Q: What chemical problem does this site pose for a binder?

A: The target, a PqqD family protein from Bacillota, presents a greasy patch between helices, with acidic side chains beside it and a strand edge nearby. A binder has to cover the nonpolar surface while giving the polar groups partners in place of water. Every structure and outcome here is computed, with binding judged by a structure prediction model rather than measured.

Q: The binder is a nanobody, and both chains are numbered sequentially.

Target: MMDSGNIRKNPKLITRITDGEAVIMHPDLGKVLSLNEVGSFIWEMADGSRNREQLLDAVCSEFDVDREQAAGDLDEFLDTLREKDLLED

Starting nanobody: QVQLVESGGGLVQAEGSLRLSCLVSGDVKSLGDMGWYRQAPGKQREFVARIDSSGKETYADSVRGRFTISKDNSKKTLYLQMGSLQPEDTAVYYCRLSTLIYYWGQGTQVTVSS

Backbone model:
Amino acid sequence: MMDSGNIRKNPKLITRITDGEAVIMHPDLGKVLSLNEVGSFIWEMADGSRNREQLLDAVCSEFDVDREQAAGDLDEFLDTLREKDLLED
Amino acid sequence: QVQLVESGGGLVQAEGSLRLSCLVSGDVKSLGDMGWYRQAPGKQREFVARIDSSGKETYADSVRGRFTISKDNSKKTLYLQMGSLQPEDTAVYYCRLSTLIYYWGQGTQVTVSS
């Protein structure tokens, strides 16, 4: 039974937040990515309880952004997270 | 896989001019919010100039009136025109693309001799 729609950050990673901007750290490799405020918000919300559409809804509710633009940005972001093994399978 | 590659750095005499370029490669639909930062030996990286998605330009006080930022979306390239260069402008100059992720280039060395 797979929860293929929900998005969860890799539990091995550590997040450090300064002024609303997250740095994703690997305990052995150090700094992996730096995120802006919107990216940090998505990263915090990626706890396994939300799928892509729910993350998009959260972004559009929290920030004054065009939904179509936000959808494209979210898709690129999630692709990057997957490429770098930053999400749990 | 987004990559930023700076070029155009080099050695220039004081009061000279130099134009830096930053080519963005990878699957990027628009250049969006981009900027230039610099780091001199022994110092922290500092802001130089930014151009946002609406085309609004912002400059550090130390370079205002001497440097001009611009971008060409069709060439996926960000530029920094640097004029009236001083020895204090000597640094490694870095290009940044800000999406949800901050992407950085490897930097290009600018050295201003007196």

How do they meet?

A: Through the nanobody's CDR3 loop. Its Leu100 and Ile101 cover the nonpolar patch, while Tyr102 pairs backbones with target Ser34 and hydrogen-bonds to target Glu21.

Q: In CDR3, the backbone of binder Thr99 hydrogen-bonds to target Asn36. What does Thr99Ser do?

A: Predicted binding is essentially unchanged, and threonine stays. Serine makes the same backbone bond, so the missing methyl group seems to matter little.

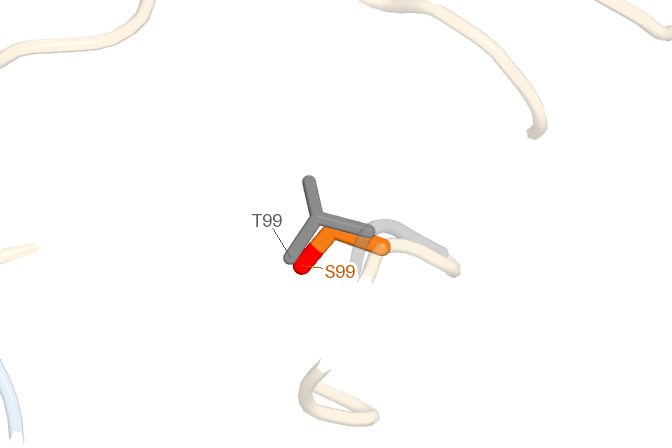
Thr99Ser, with no target residue near enough to draw; close-ups show the old side chain in gray, the new one in orange and target residues in blue. The close-ups each come from a single predicted structure, whose polar contacts are dashed; the description keeps to bonds found in a majority of the models.

Q: Binder Ser53, in CDR2, has no lasting contact with the target. What about Ser53Arg?

A: The modelled interface improves, and this variant becomes the running best. Arginine lies against target Gln69 and forms a salt bridge with Asp73. Its length probably brings a positive charge to an acid that serine cannot reach.

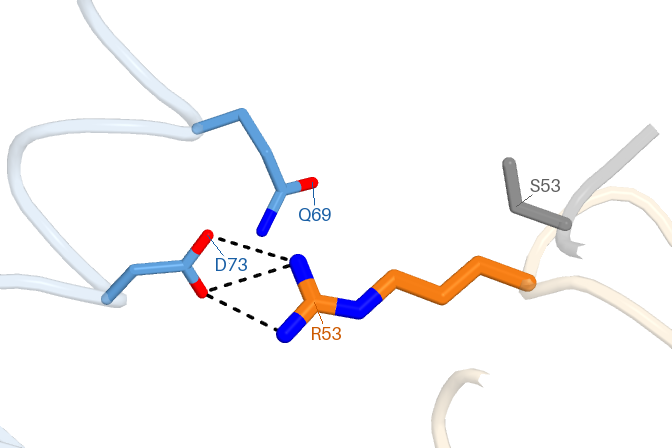
Ser53Arg with target Gln69 and Asp73.

Q: Binder Ile101 rests on target Leu33, Leu35, Phe77 and Thr80. How does Ile101Arg fare?

A: Predicted binding is much weaker, so isoleucine remains. The model cannot place this nanobody reliably, leaving no new contacts to read. A long, charged side chain plausibly fits poorly on this largely nonpolar surface.

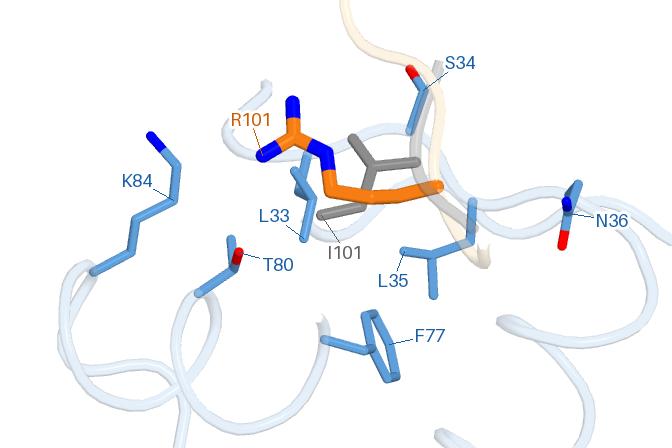
Ile101Arg with target residues including Leu33, Leu35, Phe77 and Thr80.

Q: Binder Leu100 touches target Val38, Gly39, Asp73 and Phe77, and pairs backbones with Asn36. What happens with Leu100Val?

A: The variant is far less likely to bind, by the model, and is dropped. No dependable arrangement emerges. Valine is also hydrophobic, but may be too short to fill the space between the helices.

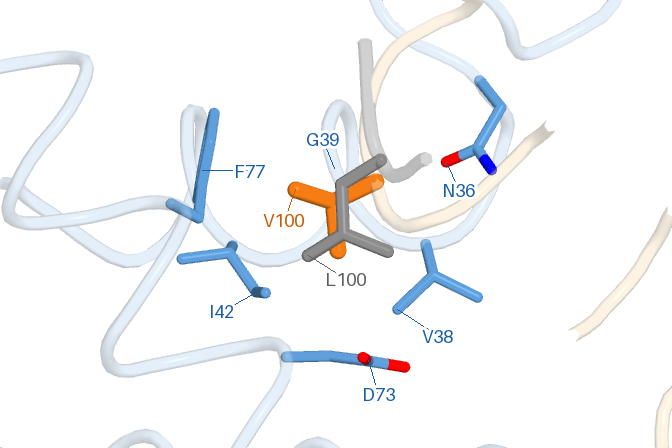
Leu100Val with target Asn36, Val38, Gly39, Ile42, Asp73 and Phe77.

Q: And Leu100Tyr, replacing that same leucine?

A: Predicted binding is stronger, making this the running best, with Arg53 and Tyr100. Tyrosine keeps leucine's contacts and also reaches target Ile42. The larger ring probably fills the hollow more completely.

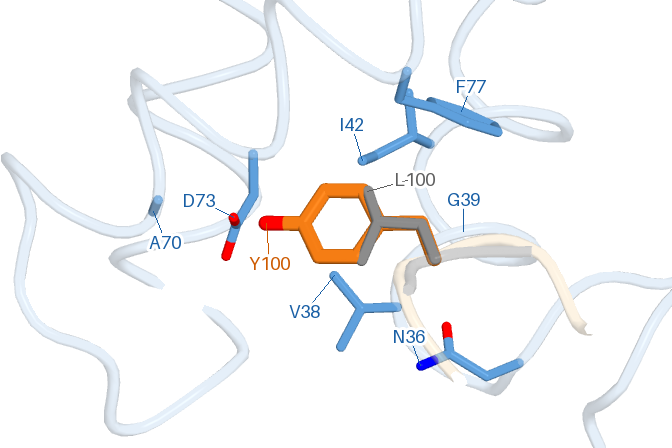
Leu100Tyr with target residues including Val38, Ile42, Asp73 and Phe77.

Q: Binder Tyr100 now lies against target Val38, Gly39, Ile42, Asp73 and Phe77. What does Tyr100Phe do by removing its hydroxyl?

A: The modelled interface deteriorates, and tyrosine is retained. Phenylalanine keeps those contacts and the backbone bond, even adding target Leu74, but binder Arg53 loses a hydrogen bond to target Gln69. The hydroxyl has no steady hydrogen bond of its own in the running best, so the contacts only partly explain its advantage.

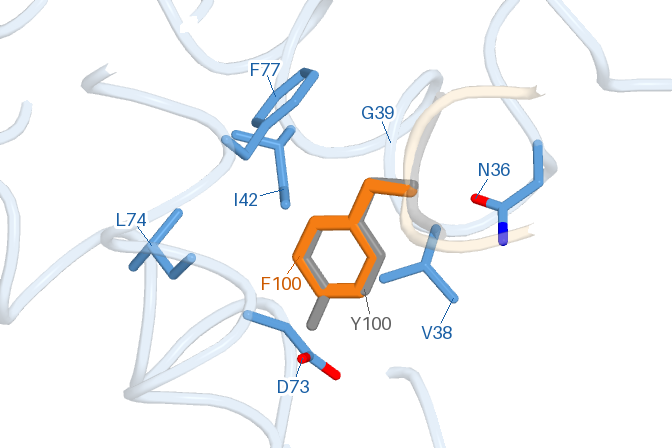
Tyr100Phe with target residues including Ile42, Asp73, Leu74 and Phe77.

Q: Binder Ser98, in CDR3, only grazes target Asn36. What comes of Ser98Arg?

A: It is computed to be strongly unfavorable and is set aside. The model finds no trustworthy placement. One possibility is that arginine crowds the spot where CDR3 meets the target's backbone.

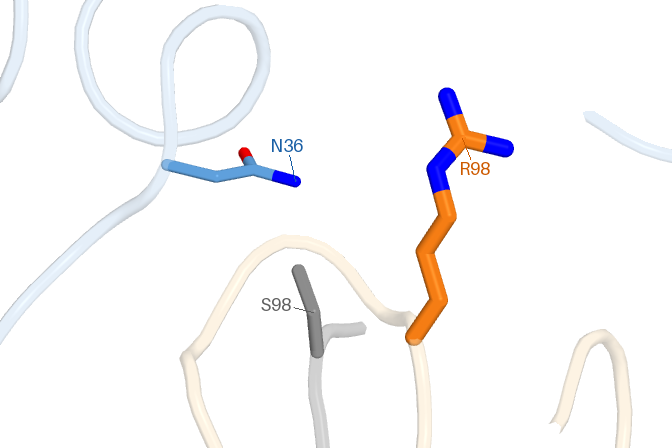
Ser98Arg with target Asn36.

Q: What about Tyr100Thr, which replaces the binder's ring between the target helices with a small polar side chain?

A: Predicted binding is weaker, so Tyr100 stays. Threonine keeps the backbone bond to target Asn36 and touches Gly39 and Phe77, but loses Val38, Ile42 and Asp73. Binder Ser98 gains a hydrogen bond to Asn36, apparently too little to offset the lost packing. The contacts do not explain why threonine is tolerated better than the similarly sized valine.

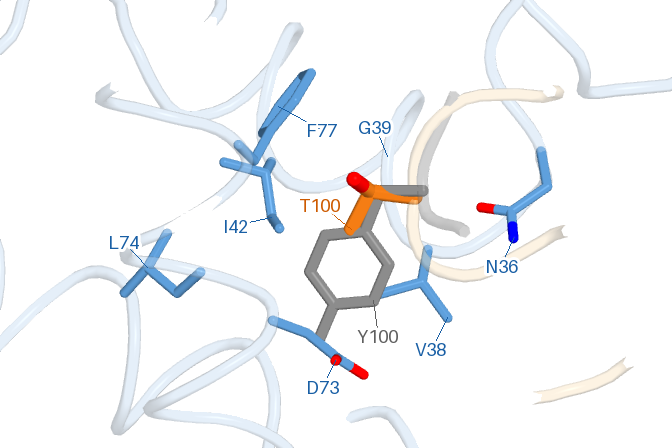
Tyr100Thr with target residues including Asn36, Gly39, Ile42 and Phe77.

Q: Binder Lys29, in CDR1, has no consistent target contact, and Thr99 has its backbone bond to target Asn36. How does Lys29Arg/Thr99Asn do?

A: The pair is computed to be favorable, and both mutations join the running best. Arg29 lies along target Gly72 and Glu76, with a backbone hydrogen bond to Glu76. Asn99 trades the Asn36 bond for one to Asp73. Elsewhere, binder Ser98 bonds to Asn36, Tyr100 reaches Leu74, and Ile101 loses touch with Leu35. Better engagement of the acidic helix may explain the gain, but neither mutation can be credited alone.

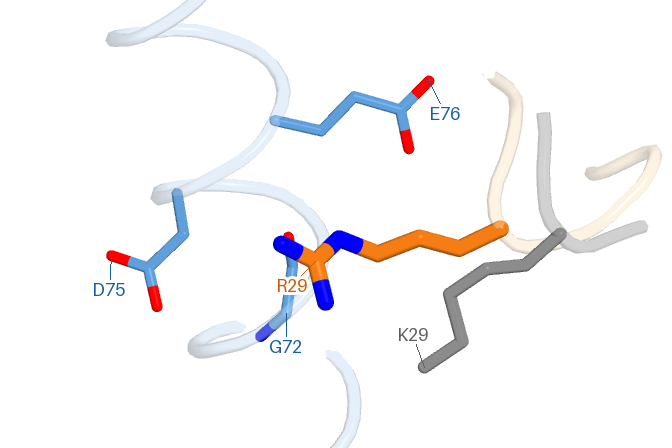
Lys29Arg with target Gly72, Asp75 and Glu76.

Q: Binder Tyr100 now spans target Val38, Gly39, Ile42, Asp73, Leu74 and Phe77. What is the effect of Tyr100Gly?

A: The modelled interface deteriorates sharply, and the variant is discarded. At this position only the backbone bond to target Asn36 survives, and binder Asn99 also loses its bond to Asp73. Glycine presumably leaves the hollow empty and may loosen the loop.

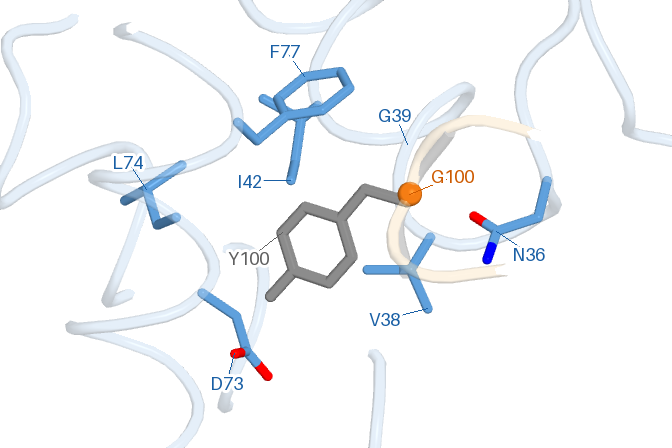
Tyr100Gly with target residues including Asn36, Ile42, Leu74 and Phe77.

Q: Binder Ile101 currently contacts target Leu33, Phe77 and Thr80. How about Ile101Trp?

A: By the model, binding becomes far less likely, so isoleucine is kept. The predicted placement is too uncertain to interpret. Tryptophan's broad ring may be too bulky, which suggests that hydrophobicity alone is insufficient here.

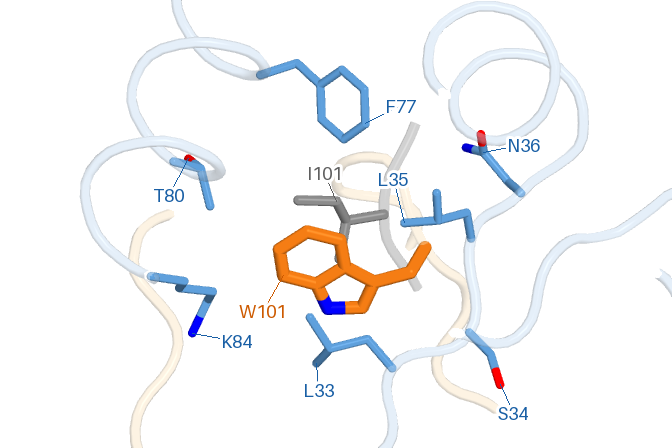
Ile101Trp with target residues including Leu33, Phe77, Thr80 and Lys84.

Q: What does Ile101His do against those same target residues?

A: Predicted binding is much weaker, and the running best stands. Yet histidine keeps isoleucine's contacts and adds target Leu35. Binder Ser30 also bonds to target Gln69, Tyr100 bonds to the Ala70 backbone, and Asn99 settles against Asp73. These gains do not account for the result; a flat, polar ring may simply suit the patch less well than a branched hydrocarbon.

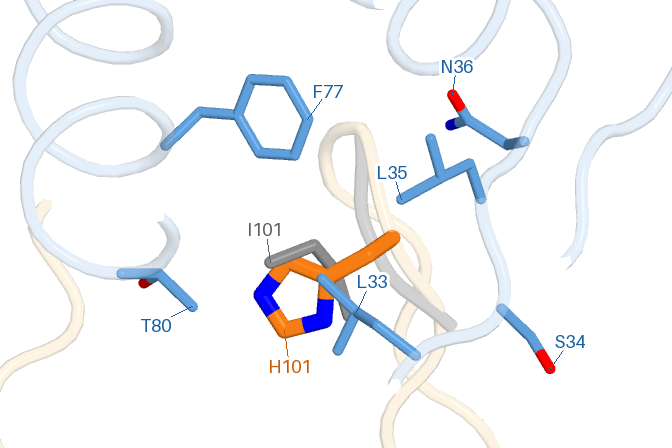
Ile101His with target Leu33, Ser34, Leu35, Asn36, Phe77 and Thr80.

Q: Tyr100Asn/Ile101Phe changes both binder residues that flank target Phe77, one reaching Ile42 and the other Leu33. What follows?

A: The combination is computed to be highly unfavorable, and neither mutation is kept. Asn100 retains Asn36, Gly39 and Phe77 on the target and bonds to the Asp73 backbone, but gives up Val38, Ile42 and Leu74. Phe101 adds Leu35 and Leu81, while binder Asn99 switches its bond from Asp73 to Glu76. An underfilled hollow would fit the earlier variants, though phenylalanine could share the blame.

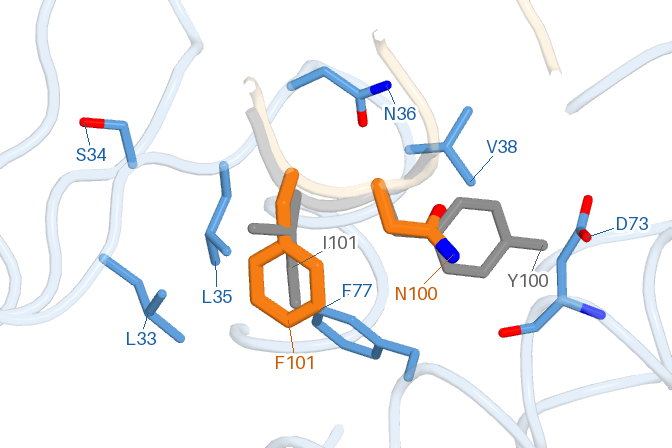
Tyr100Asn/Ile101Phe with target residues including Leu33, Val38, Asp73 and Phe77.

Q: Binder Val28, in CDR1, just brushes target Glu76. What does Val28Lys bring?

A: Predicted binding stays about level, and valine remains. Lysine lies against Glu76 and forms a salt bridge with it. If that pair is exposed, its attraction may merely repay the cost of shedding water.

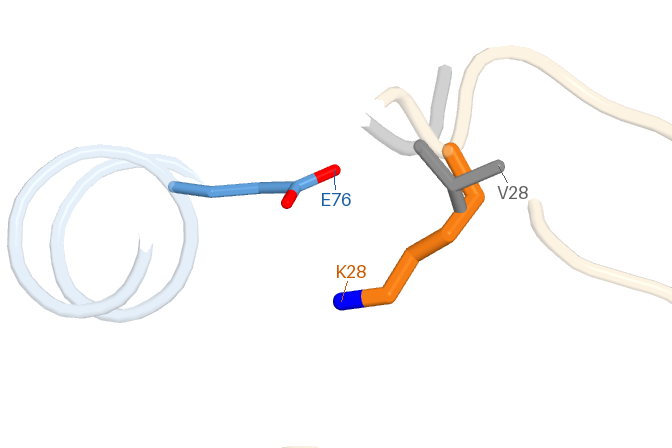
Val28Lys with target Glu76.

Q: Binder Arg53 contacts target Gln69 and forms a salt bridge with Asp73, while Ile101 sits on Leu33, Phe77 and Thr80. What about Arg53Asn/Ile101Met?

A: The modelled interface deteriorates greatly, so both old residues stay. Asn53 hardly reaches Gln69, the salt bridge disappears, and binder Asn99 loses its Asp73 bond as well. Met101 keeps isoleucine's contacts and adds Leu35. Leaving Asp73 without those partners is a plausible cause, but methionine's share cannot be separated out.

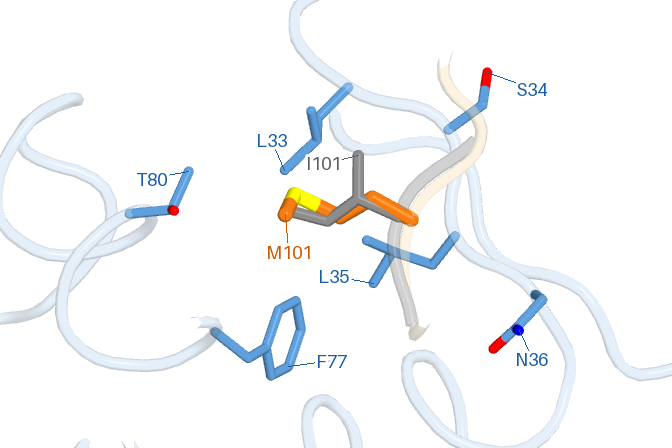
Ile101Met with target residues including Leu33, Leu35, Phe77 and Thr80.

Q: Binder Asp27 and Val28 each make only glancing contact with target Glu76. How does Asp27Asn/Val28Lys fare?

A: The model sees little difference, and the running best is unchanged. Asn27 has no steady contact, and Lys28 again forms the salt bridge. Since lysine alone is also neutral, removing the neighboring negative charge appears to add little.

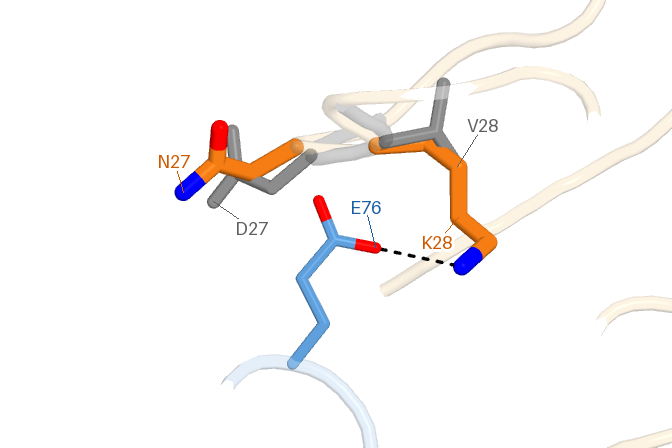
Asp27Asn/Val28Lys with target Glu76.

Q: Binder Ser98 hydrogen-bonds to target Asn36, and Tyr100 pairs backbones with it while filling the hollow. What happens with Ser98Arg/Tyr100Asn?

A: Predicted binding is far weaker, and the pair is rejected. The model settles on no reliable complex. Ser98Arg alone has that effect in an earlier design, so crowding there could suffice, although losing the ring may contribute.

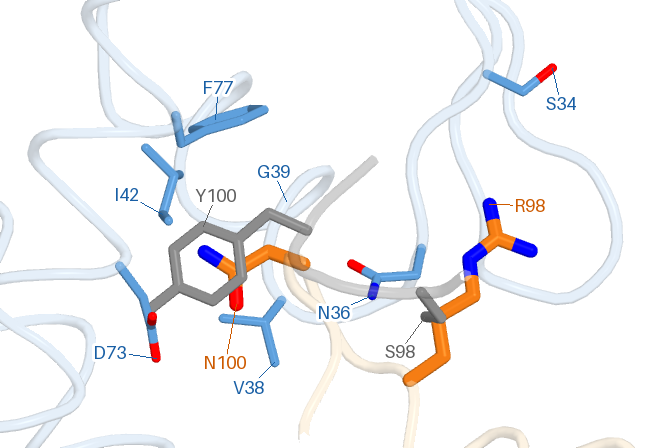
Ser98Arg/Tyr100Asn with target residues including Asn36, Ile42, Asp73 and Phe77.

Q: Which design is best overall?

A: The one carrying Lys29Arg/Ser53Arg/Thr99Asn/Leu100Tyr. Its predicted binding is much stronger than the starting nanobody's, and the model is confident about its interface.

Final nanobody: QVQLVESGGGLVQAEGSLRLSCLVSGDVRSLGDMGWYRQAPGKQREFVARIDRSGKETYADSVRGRFTISKDNSKKTLYLQMGSLQPEDTAVYYCRLSNYIYYWGQGTQVTVSS

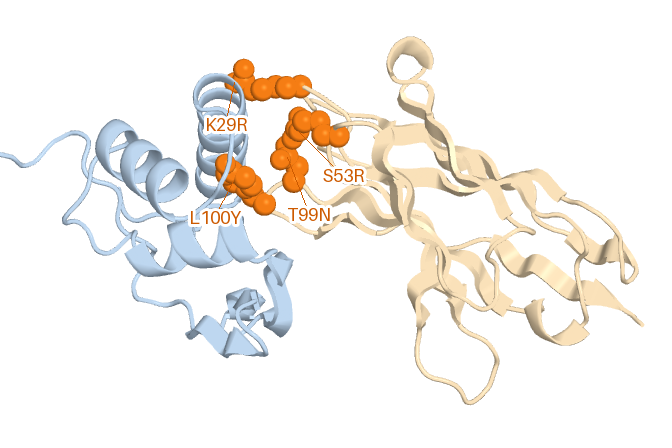
The whole final complex, with the target in pale blue, the binder in pale orange and side chains that differ from the start as orange spheres.

Q: What does this target want from a binder?

A: The predictions favor a closely fitted CDR3 core. Binder position 100 needs a large side chain for the hollow around target Val38, Ile42 and Phe77, with tyrosine preferred over leucine or phenylalanine. Position 101 favors isoleucine against target Leu33, Phe77 and Thr80. Position 98 does well with a small serine beside target Asn36. The backbone bonds from binder Tyr100 to Asn36 and Tyr102 to Ser34 persist in the final design, though Tyr102 itself is never varied.

Along the acidic helix, the model favors arginine at binder position 53, facing target Asp73, and Arg29 together with Asn99, engaging Glu76 and Asp73. It disfavors small residues at 100, arginine at 98, and arginine, tryptophan or histidine at 101. Extra contacts alone are a poor guide: even a new salt bridge from position 28 brings no clear predicted gain.